# Designing a minibinder for ATP synthase subunit delta

The target is ATP synthase subunit delta from Paraburkholderia phymatum.

Target sequence: MAELATIARPYAEALFGVAEAGDIAAWSTLVQELAQVARLPDVLSIASSPKVSRAQISDLLLAAVKSPLKDNAQAKNLVQMLVDNHRLPLLPEIATQFEELKNAREGAADALIVSAFPLEGAQLDGLVASLERKFKRKLKPTVQVDSSLIGGVRVTVGDEVLDTSVRARLASMQTALTA

Starting binder sequence: SKIEEMELLAYQILRPIIILLFANKEVRKEARKILKDILEADDEEGYKKVAKKIIKLYEKHEDYFKKNYDKEFFEKLKKVVEKAKKLLN

A model of the two together, with the target as the first chain:
Amino acid sequence: MAELATIARPYAEALFGVAEAGDIAAWSTLVQELAQVARLPDVLSIASSPKVSRAQISDLLLAAVKSPLKDNAQAKNLVQMLVDNHRLPLLPEIATQFEELKNAREGAADALIVSAFPLEGAQLDGLVASLERKFKRKLKPTVQVDSSLIGGVRVTVGDEVLDTSVRARLASMQTALTA
Amino acid sequence: SKIEEMELLAYQILRPIIILLFANKEVRKEARKILKDILEADDEEGYKKVAKKIIKLYEKHEDYFKKNYDKEFFEKLKKVVEKAKKLLN
Repeated sequence: MAELATIARPYAEALFGVAEAGDIAAWSTLVQELAQVARLPDVLSIASSPKVSRAQISDLLLAAVKSPLKDNAQAKNLVQMLVDNHRLPLLPEIATQFEELKNAREGAADALIVSAFPLEGAQLDGLVASLERKFKRKLKPTVQVDSSLIGGVRVTVGDEVLDTSVRARLASMQTALTA
Repeated sequence: SKIEEMELLAYQILRPIIILLFANKEVRKEARKILKDILEADDEEGYKKVAKKIIKLYEKHEDYFKKNYDKEFFEKLKKVVEKAKKLLN
């Protein structure tokens, strides 16, 4: 079920934002260690016990990790927030999504840019810079010309397609009129 | 109060226990039993049972702890065991 992934996503994205301002690899290590601890049924039993306060649960989780980021205020706040919201079982999914974000940033993705007109030099550089900001990763562009687009570009990065071509807009209008 | 001191000690024992859930099979099994006793304890006898078990765990596996854990962990475990011994006296 994708429900865990949906709930985990804002936590993973927020944590990655914090990590980008610092050492991404160090934050990756922290979240992986927390996920390992949170997977243990024994730890979930502690988290469910009325004998252990929410502050104590946070302290125990941080005590179980080796990362020096366990003393970082933002790490402590993240753990406390997950504990307060009963979201410890999300930690494995948060760690998975954090690694996906980390891998996407570190690897250049192929970007297929199909343009109605030749595109090179400063125009290409500007488009690529804009796309890198949008996709939040480095891109390796390949440009093809396809005049059947009439105007604009179609950009493919992994599973995502951005089609701003005149052809796509006309096709969309035709579908709406014949529906 | 005395019960509050026992509760604090139980929490202090729980800190190394959570780390020992990743230990070898024998230590991990013993750590789980102590964990269960901590969560179930609600009187002096229950907390003394926890104290006895952490002492036995330490004495039985001291060489394993020295060899497989850093000095900081080992010294903190020793301090918890010392507090557990004082509770029982």

All structures here are computed models, and the binding outcomes drawn from them are predictions, not measurements.

## The binding face and the helices behind it

Q: In round 1, does the binder mutation K79->S damage the interface?

A: No, binding likely holds. Neither lysine nor serine at this helix 4 position keeps contact with the target. The starting sequence remains the working design.

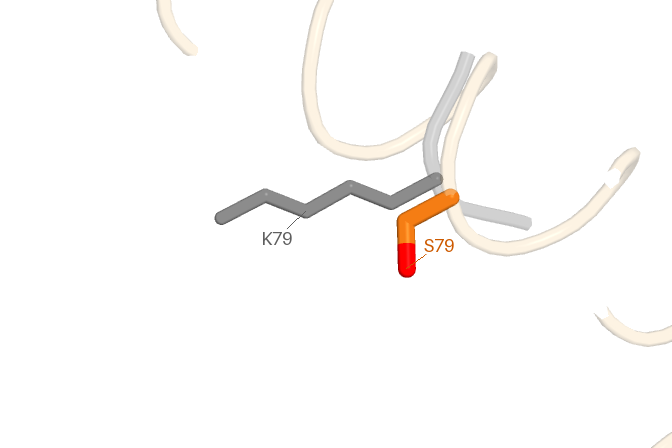
K79->S, with the old side chain gray and the new one orange; target residues, blue in close-ups, are too distant to appear. Here and below, any dashes link polar atoms that lie close in one sampled model; the description keeps to bonds found in a majority of the models.

Q: Is the A41->E variant better, worse or the same as the working design?

A: Worse, by prediction. This loop residue hydrogen-bonds to target K51 through its backbone either way, and binder I38 adds a similar bond. The contacts do not explain the decline.

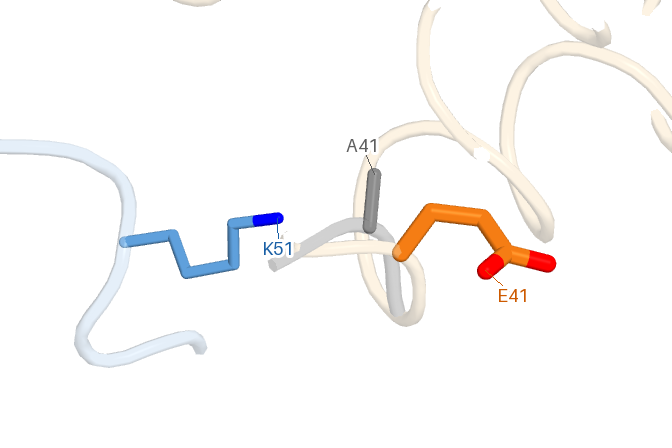
A41->E beside target K51.

Q: Are R15->V, F22->T and L39->E together expected to increase affinity?

A: No; little change is expected, but the binder sits differently. Position 15 leaves target D59 and L60 for target P10 and Y11. Position 22 trades target Q36, V37 and L40 for N77 and M81, and position 39 leaves target S45 and I46 for a salt bridge with R87. These mutations are not kept.

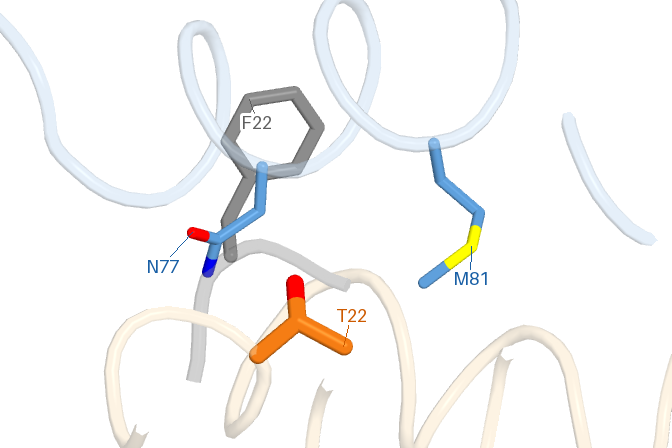
F22->T with target N77 and M81, the old binder overlaid on the new pose.

Q: Do E62->I, L77->F and K79->S together harm the interface?

A: No, they likely benefit binding. These positions in helices 3 and 4 have no lasting target contact before or after, so the gain may come through the binder's own fold. All three enter the working design.

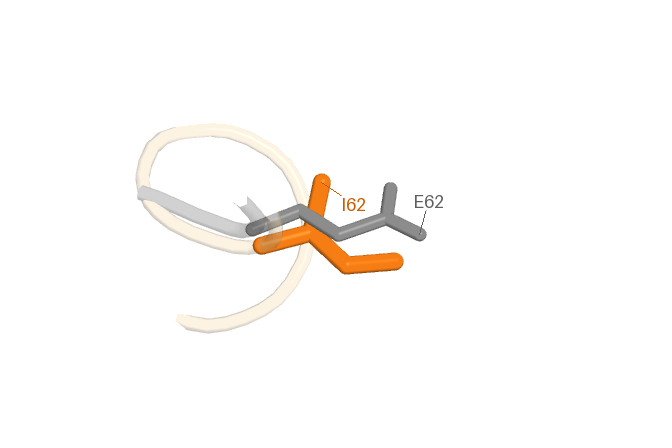
E62->I, with no target residue near enough to show.

## Helix 1 and its neighbors at the interface

Q: Is A10->G better, worse or the same for binding?

A: Slightly better in the model, and it is kept. Neither residue engages the target from this spot in helix 1. Neighboring binder Y11 gains packing against target D59, though that need not be the cause.

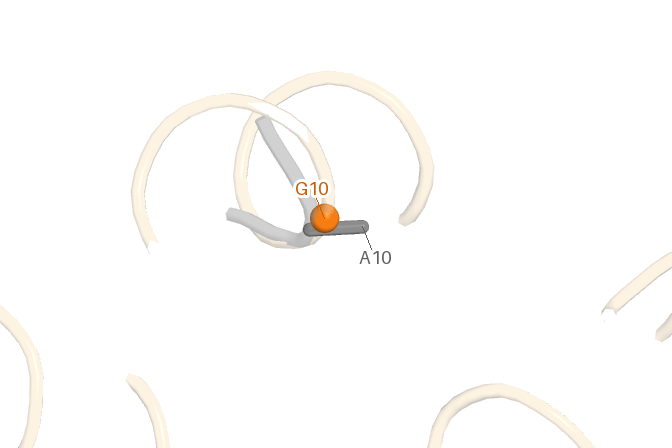
A10->G, with no target residue in range.

Q: Is Y11->L expected to raise affinity?

A: No; it is expected to stay about level. Tyrosine lies against target Q56, D59 and L60 and hydrogen-bonds to D59, whereas leucine only grazes target K51, V52 and Q56. Binder R15 gives up target L60 and its D59 salt bridge for A63, while the backbone of binder L39 bonds to target K51, perhaps compensating. Y11 stays.

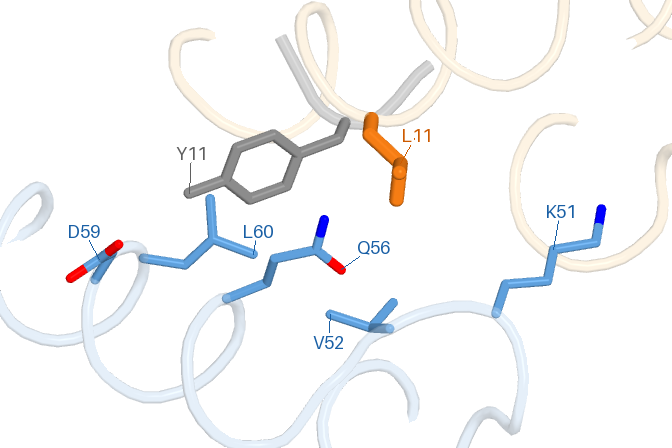
Y11->L with target K51, V52, Q56, D59 and L60.

Q: Does the reversal S79->K damage the interface?

A: No, binding likely holds, although binder Y11 loses its packing against target D59. Position 79 still makes no stable contact. S79 stays, but the gain in round 4 probably came from E62->I, L77->F or both.

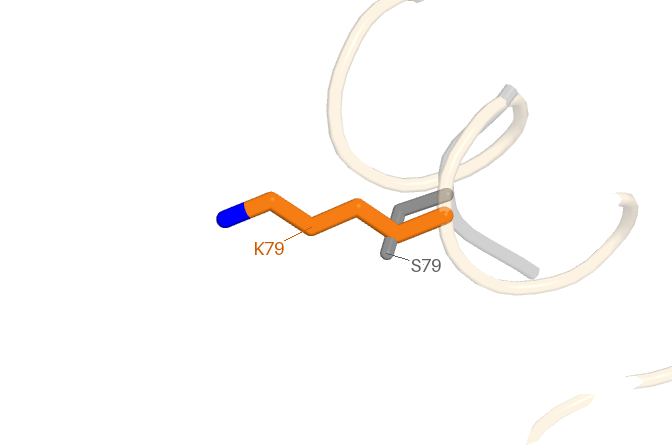
S79->K, with no target residue close enough to draw.

Q: How does Y11->Q compare with the working design?

A: It is predicted to be far worse. Glutamine hydrogen-bonds to target Q56 and the K51 backbone, but the ring's packing is gone. Binder R15 shifts as it did with leucine, and binder I18 loses target V43. Since leucine is tolerated, position 11 seems to need hydrophobic character more than hydrogen bonds.

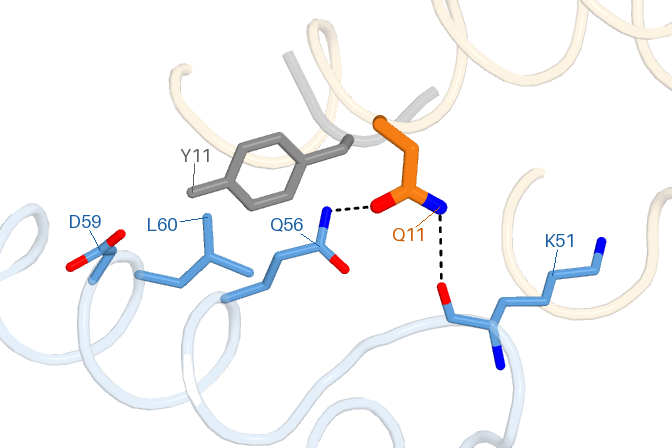
Y11->Q with target K51, Q56, D59 and L60.

Q: Are I18->W, I19->Y and F22->L expected to strengthen binding?

A: No; a large decrease is expected, and the binder cannot be placed reliably. The original residues cover a mostly nonpolar target surface including V37, L40, V43, L60, A63 and A64. Bigger rings may crowd it, or leucine may cover too little; no mutation can be blamed alone.

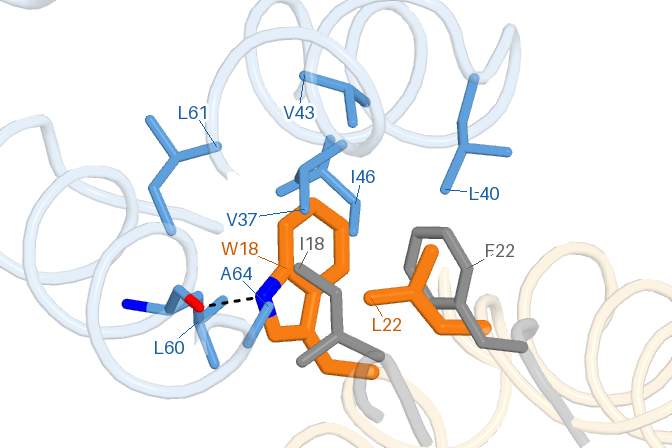
I18->W and F22->L with target V37, L40, V43, I46, L60, L61 and A64.

Q: Does L14->I hurt the interface?

A: Yes, binding likely suffers. Isoleucine keeps target L60 and adds I46, and binder R15 reaches target A63. However, binder Y11 loses packing against target D59, and binder F22 against target Q36. Branching closer to the backbone may shift how helix 1 sits.

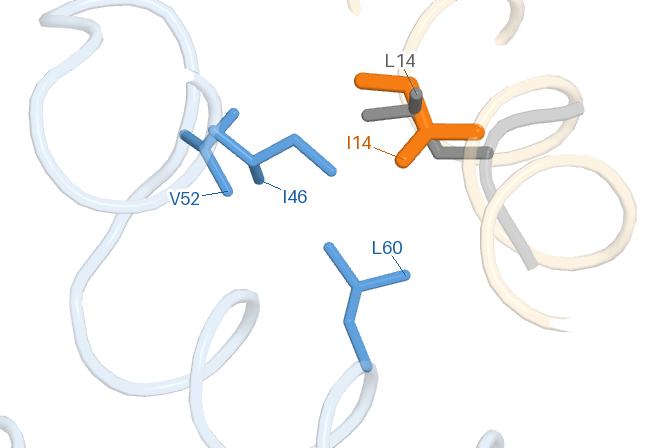
L14->I with target I46, V52 and L60.

Q: Is P16->V better, worse or the same as the working design?

A: Better, by prediction, and it is carried forward. Neither residue holds a target contact. Proline lacks the backbone hydrogen that helical bonding needs, so replacing it may steady helix 1.

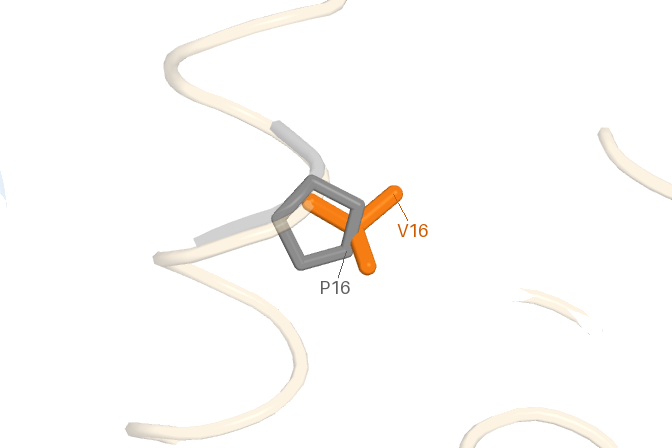
P16->V, with no target residue near enough to appear.

Q: Are Y11->E, L21->V and A41->E expected to increase affinity?

A: No; a steep drop is expected, with no dependable binding arrangement. Glutamate puts negative charge where tyrosine bonded to acidic target D59, and valine shortens a side chain that reached target L40 and D42. Either could hurt, and A41->E was already unfavorable alone.

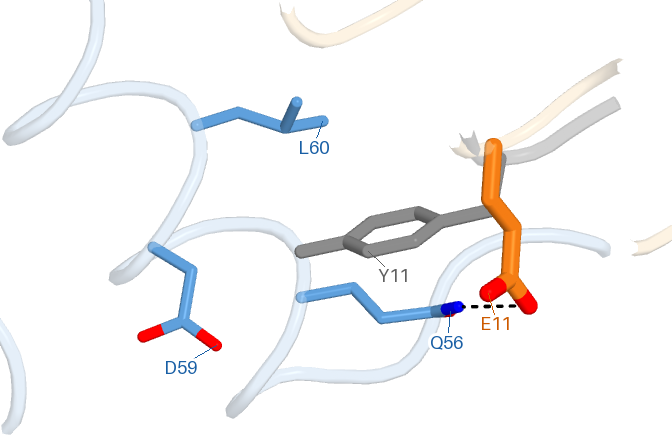
Y11->E with target Q56, D59 and L60.

Q: Do L21->H, F22->M and L35->W damage the interface?

A: Yes, binding likely suffers. Histidine and tryptophan retain their predecessors' contacts and add hydrogen bonds to target D42. Methionine keeps target Q36 but exchanges V37 and L40 for A64, while binder R32 and L39 lose packing against target D42 and S45, respectively. The new bonds apparently do not repay the lost fit.

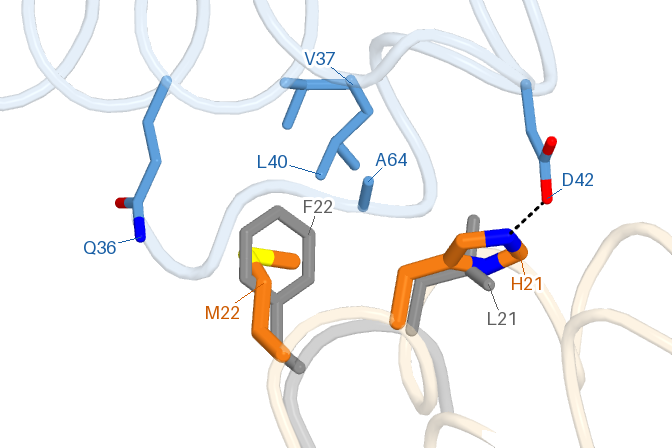
F22->M and L21->H with target Q36, V37, L40, D42 and A64.

Q: Is Y11->F better, worse or the same for binding?

A: About the same in the model. Phenylalanine rests against target Q56, D59 and L60 without the hydrogen bond to D59, suggesting that the hydroxyl is dispensable. The working design retains Y11.

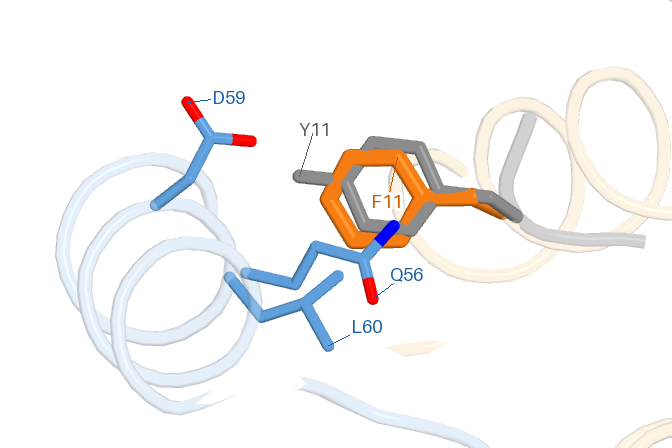
Y11->F with target Q56, D59 and L60.

## Around target K51 and across the binding face

Q: Are Y11->L, A41->G and K76->I expected to improve affinity?

A: No; a large decrease is expected. Leucine keeps only target L60, glycine preserves the backbone bond to target K51, and position 76 stays out of contact. Binder R15 loses its salt bridge to target D59, and binder Y47 its bond to target K51. Y11->L alone was tolerated in an earlier working design, so the other mutations or the combination may be responsible.

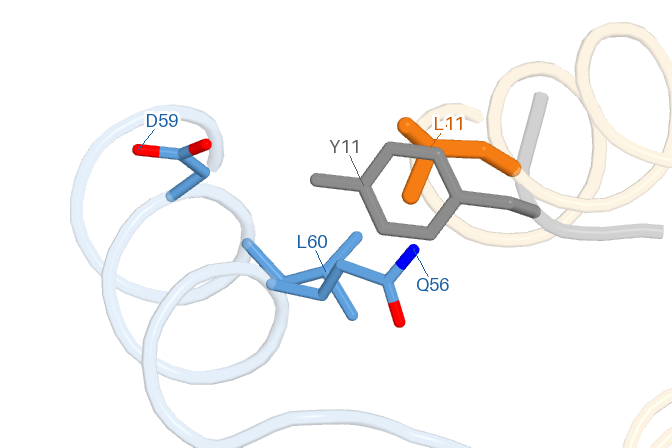
Y11->L with target Q56, D59 and L60.

Q: Do R32->I, L39->D and Y47->K harm the interface?

A: Yes, binding likely suffers greatly, and the model finds no convincing placement. The mutations remove the side chains that formed a salt bridge with target D42, touched S45 and hydrogen-bonded to K51. The new lysine might also repel target K51, but the effects cannot be separated.

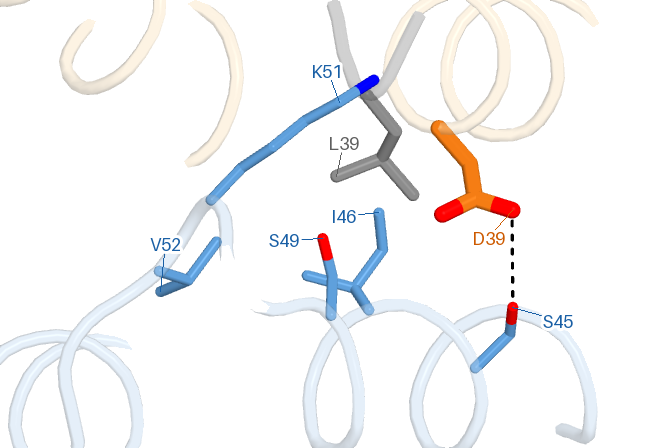
L39->D with target S45, I46, S49, K51 and V52.

Q: Is Y47->Q better, worse or the same as the working design?

A: Worse, as modelled. The hydrogen bond from this helix 3 position to target K51 disappears, perhaps because glutamine is too short. Binder L14 gains contact with target I46, and the binder's own D42 forms a salt bridge with target K51, apparently without making up the loss.

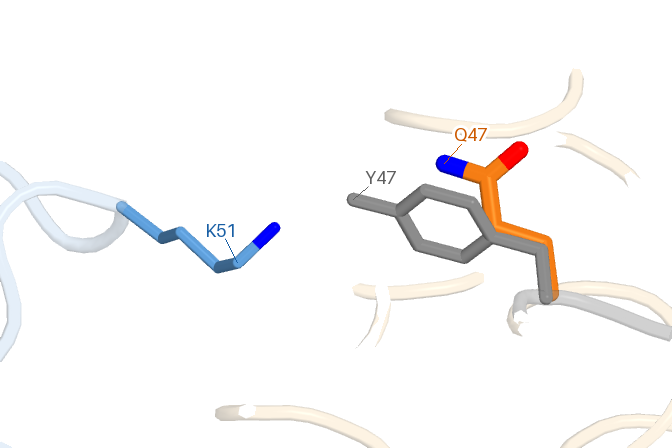
Y47->Q with target K51.

Q: Are Y11->L, F22->L and L39->R expected to increase affinity?

A: No; a large decrease is expected, and where the binder sits becomes uncertain. Helix 1 loses the rings that covered target Q56 and L60 in one place and target Q36, V37 and L40 in another. On helix 2, a charged side chain replaces the leucine against target S45. Lost nonpolar packing may explain the drop, but no single mutation can be held responsible.

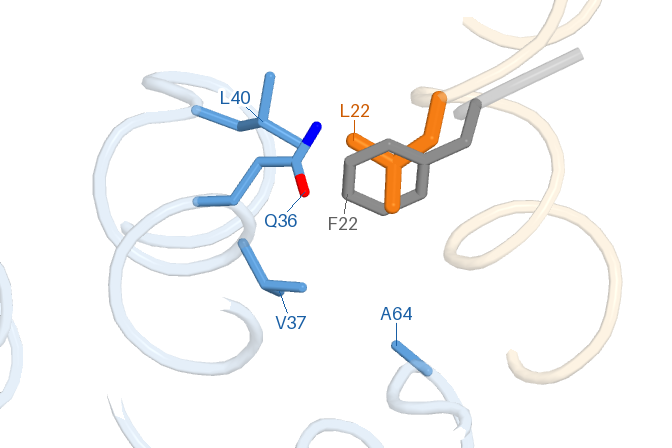
F22->L with target Q36, V37, L40 and A64.

Q: Does I38->M damage the interface?

A: Yes, binding likely suffers slightly. Both side chains merely brush target K51 from helix 2, so the contacts leave the difference unexplained.

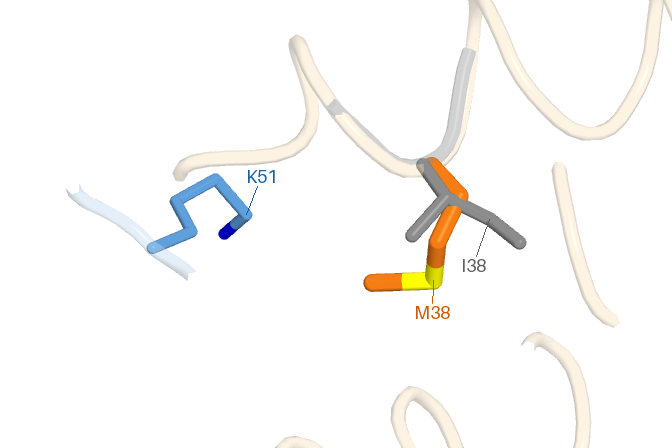
I38->M with target K51.

## The interface as a whole

The best design is the working design from round 11, carrying A10->G, P16->V, E62->I, L77->F and K79->S. It is predicted to bind far better than the start.

Final binder sequence: SKIEEMELLGYQILRVIIILLFANKEVRKEARKILKDILEADDEEGYKKVAKKIIKLYEKHIDYFKKNYDKEFFEKFKSVVEKAKKLLN

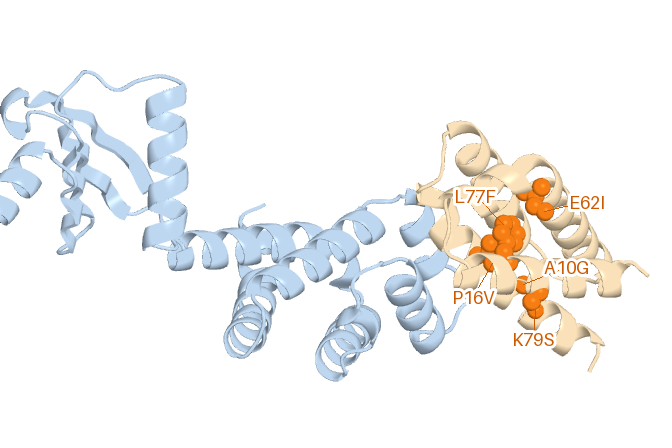
The final complex, with the target pale blue, the binder pale orange and side chains that differ from the start as orange spheres.

The predictions favor keeping the starting contact residues. Every retained mutation lies at a position without steady target contact, and the gains may reflect better support for the binding face.

On binder helix 1, they favor nonpolar coverage: L14 and I18 against target L60, and L21 and F22 around target L40. Position 11 accepts tyrosine, phenylalanine or, as a lone mutation, leucine. On helix 2, nonpolar L35 and L39 meet target I46 and S45, respectively.

Polar contacts complete the modelled interface. Binder Y47 and the A41 backbone hydrogen-bond to target K51, while binder R32 and R15 pair with target D42 and D59, although round 6 loses the latter bridge without evident cost.

The predictions argue against glutamine at binder position 11 or 47, isoleucine at 14, glutamate at 41 and, mildly, methionine at 38. Preferences at 15, 18, 21, 22, 32, 35 and 39 are less certain because these change only in groups. Replacing several contact residues at once never improves predicted binding here, and usually weakens it sharply.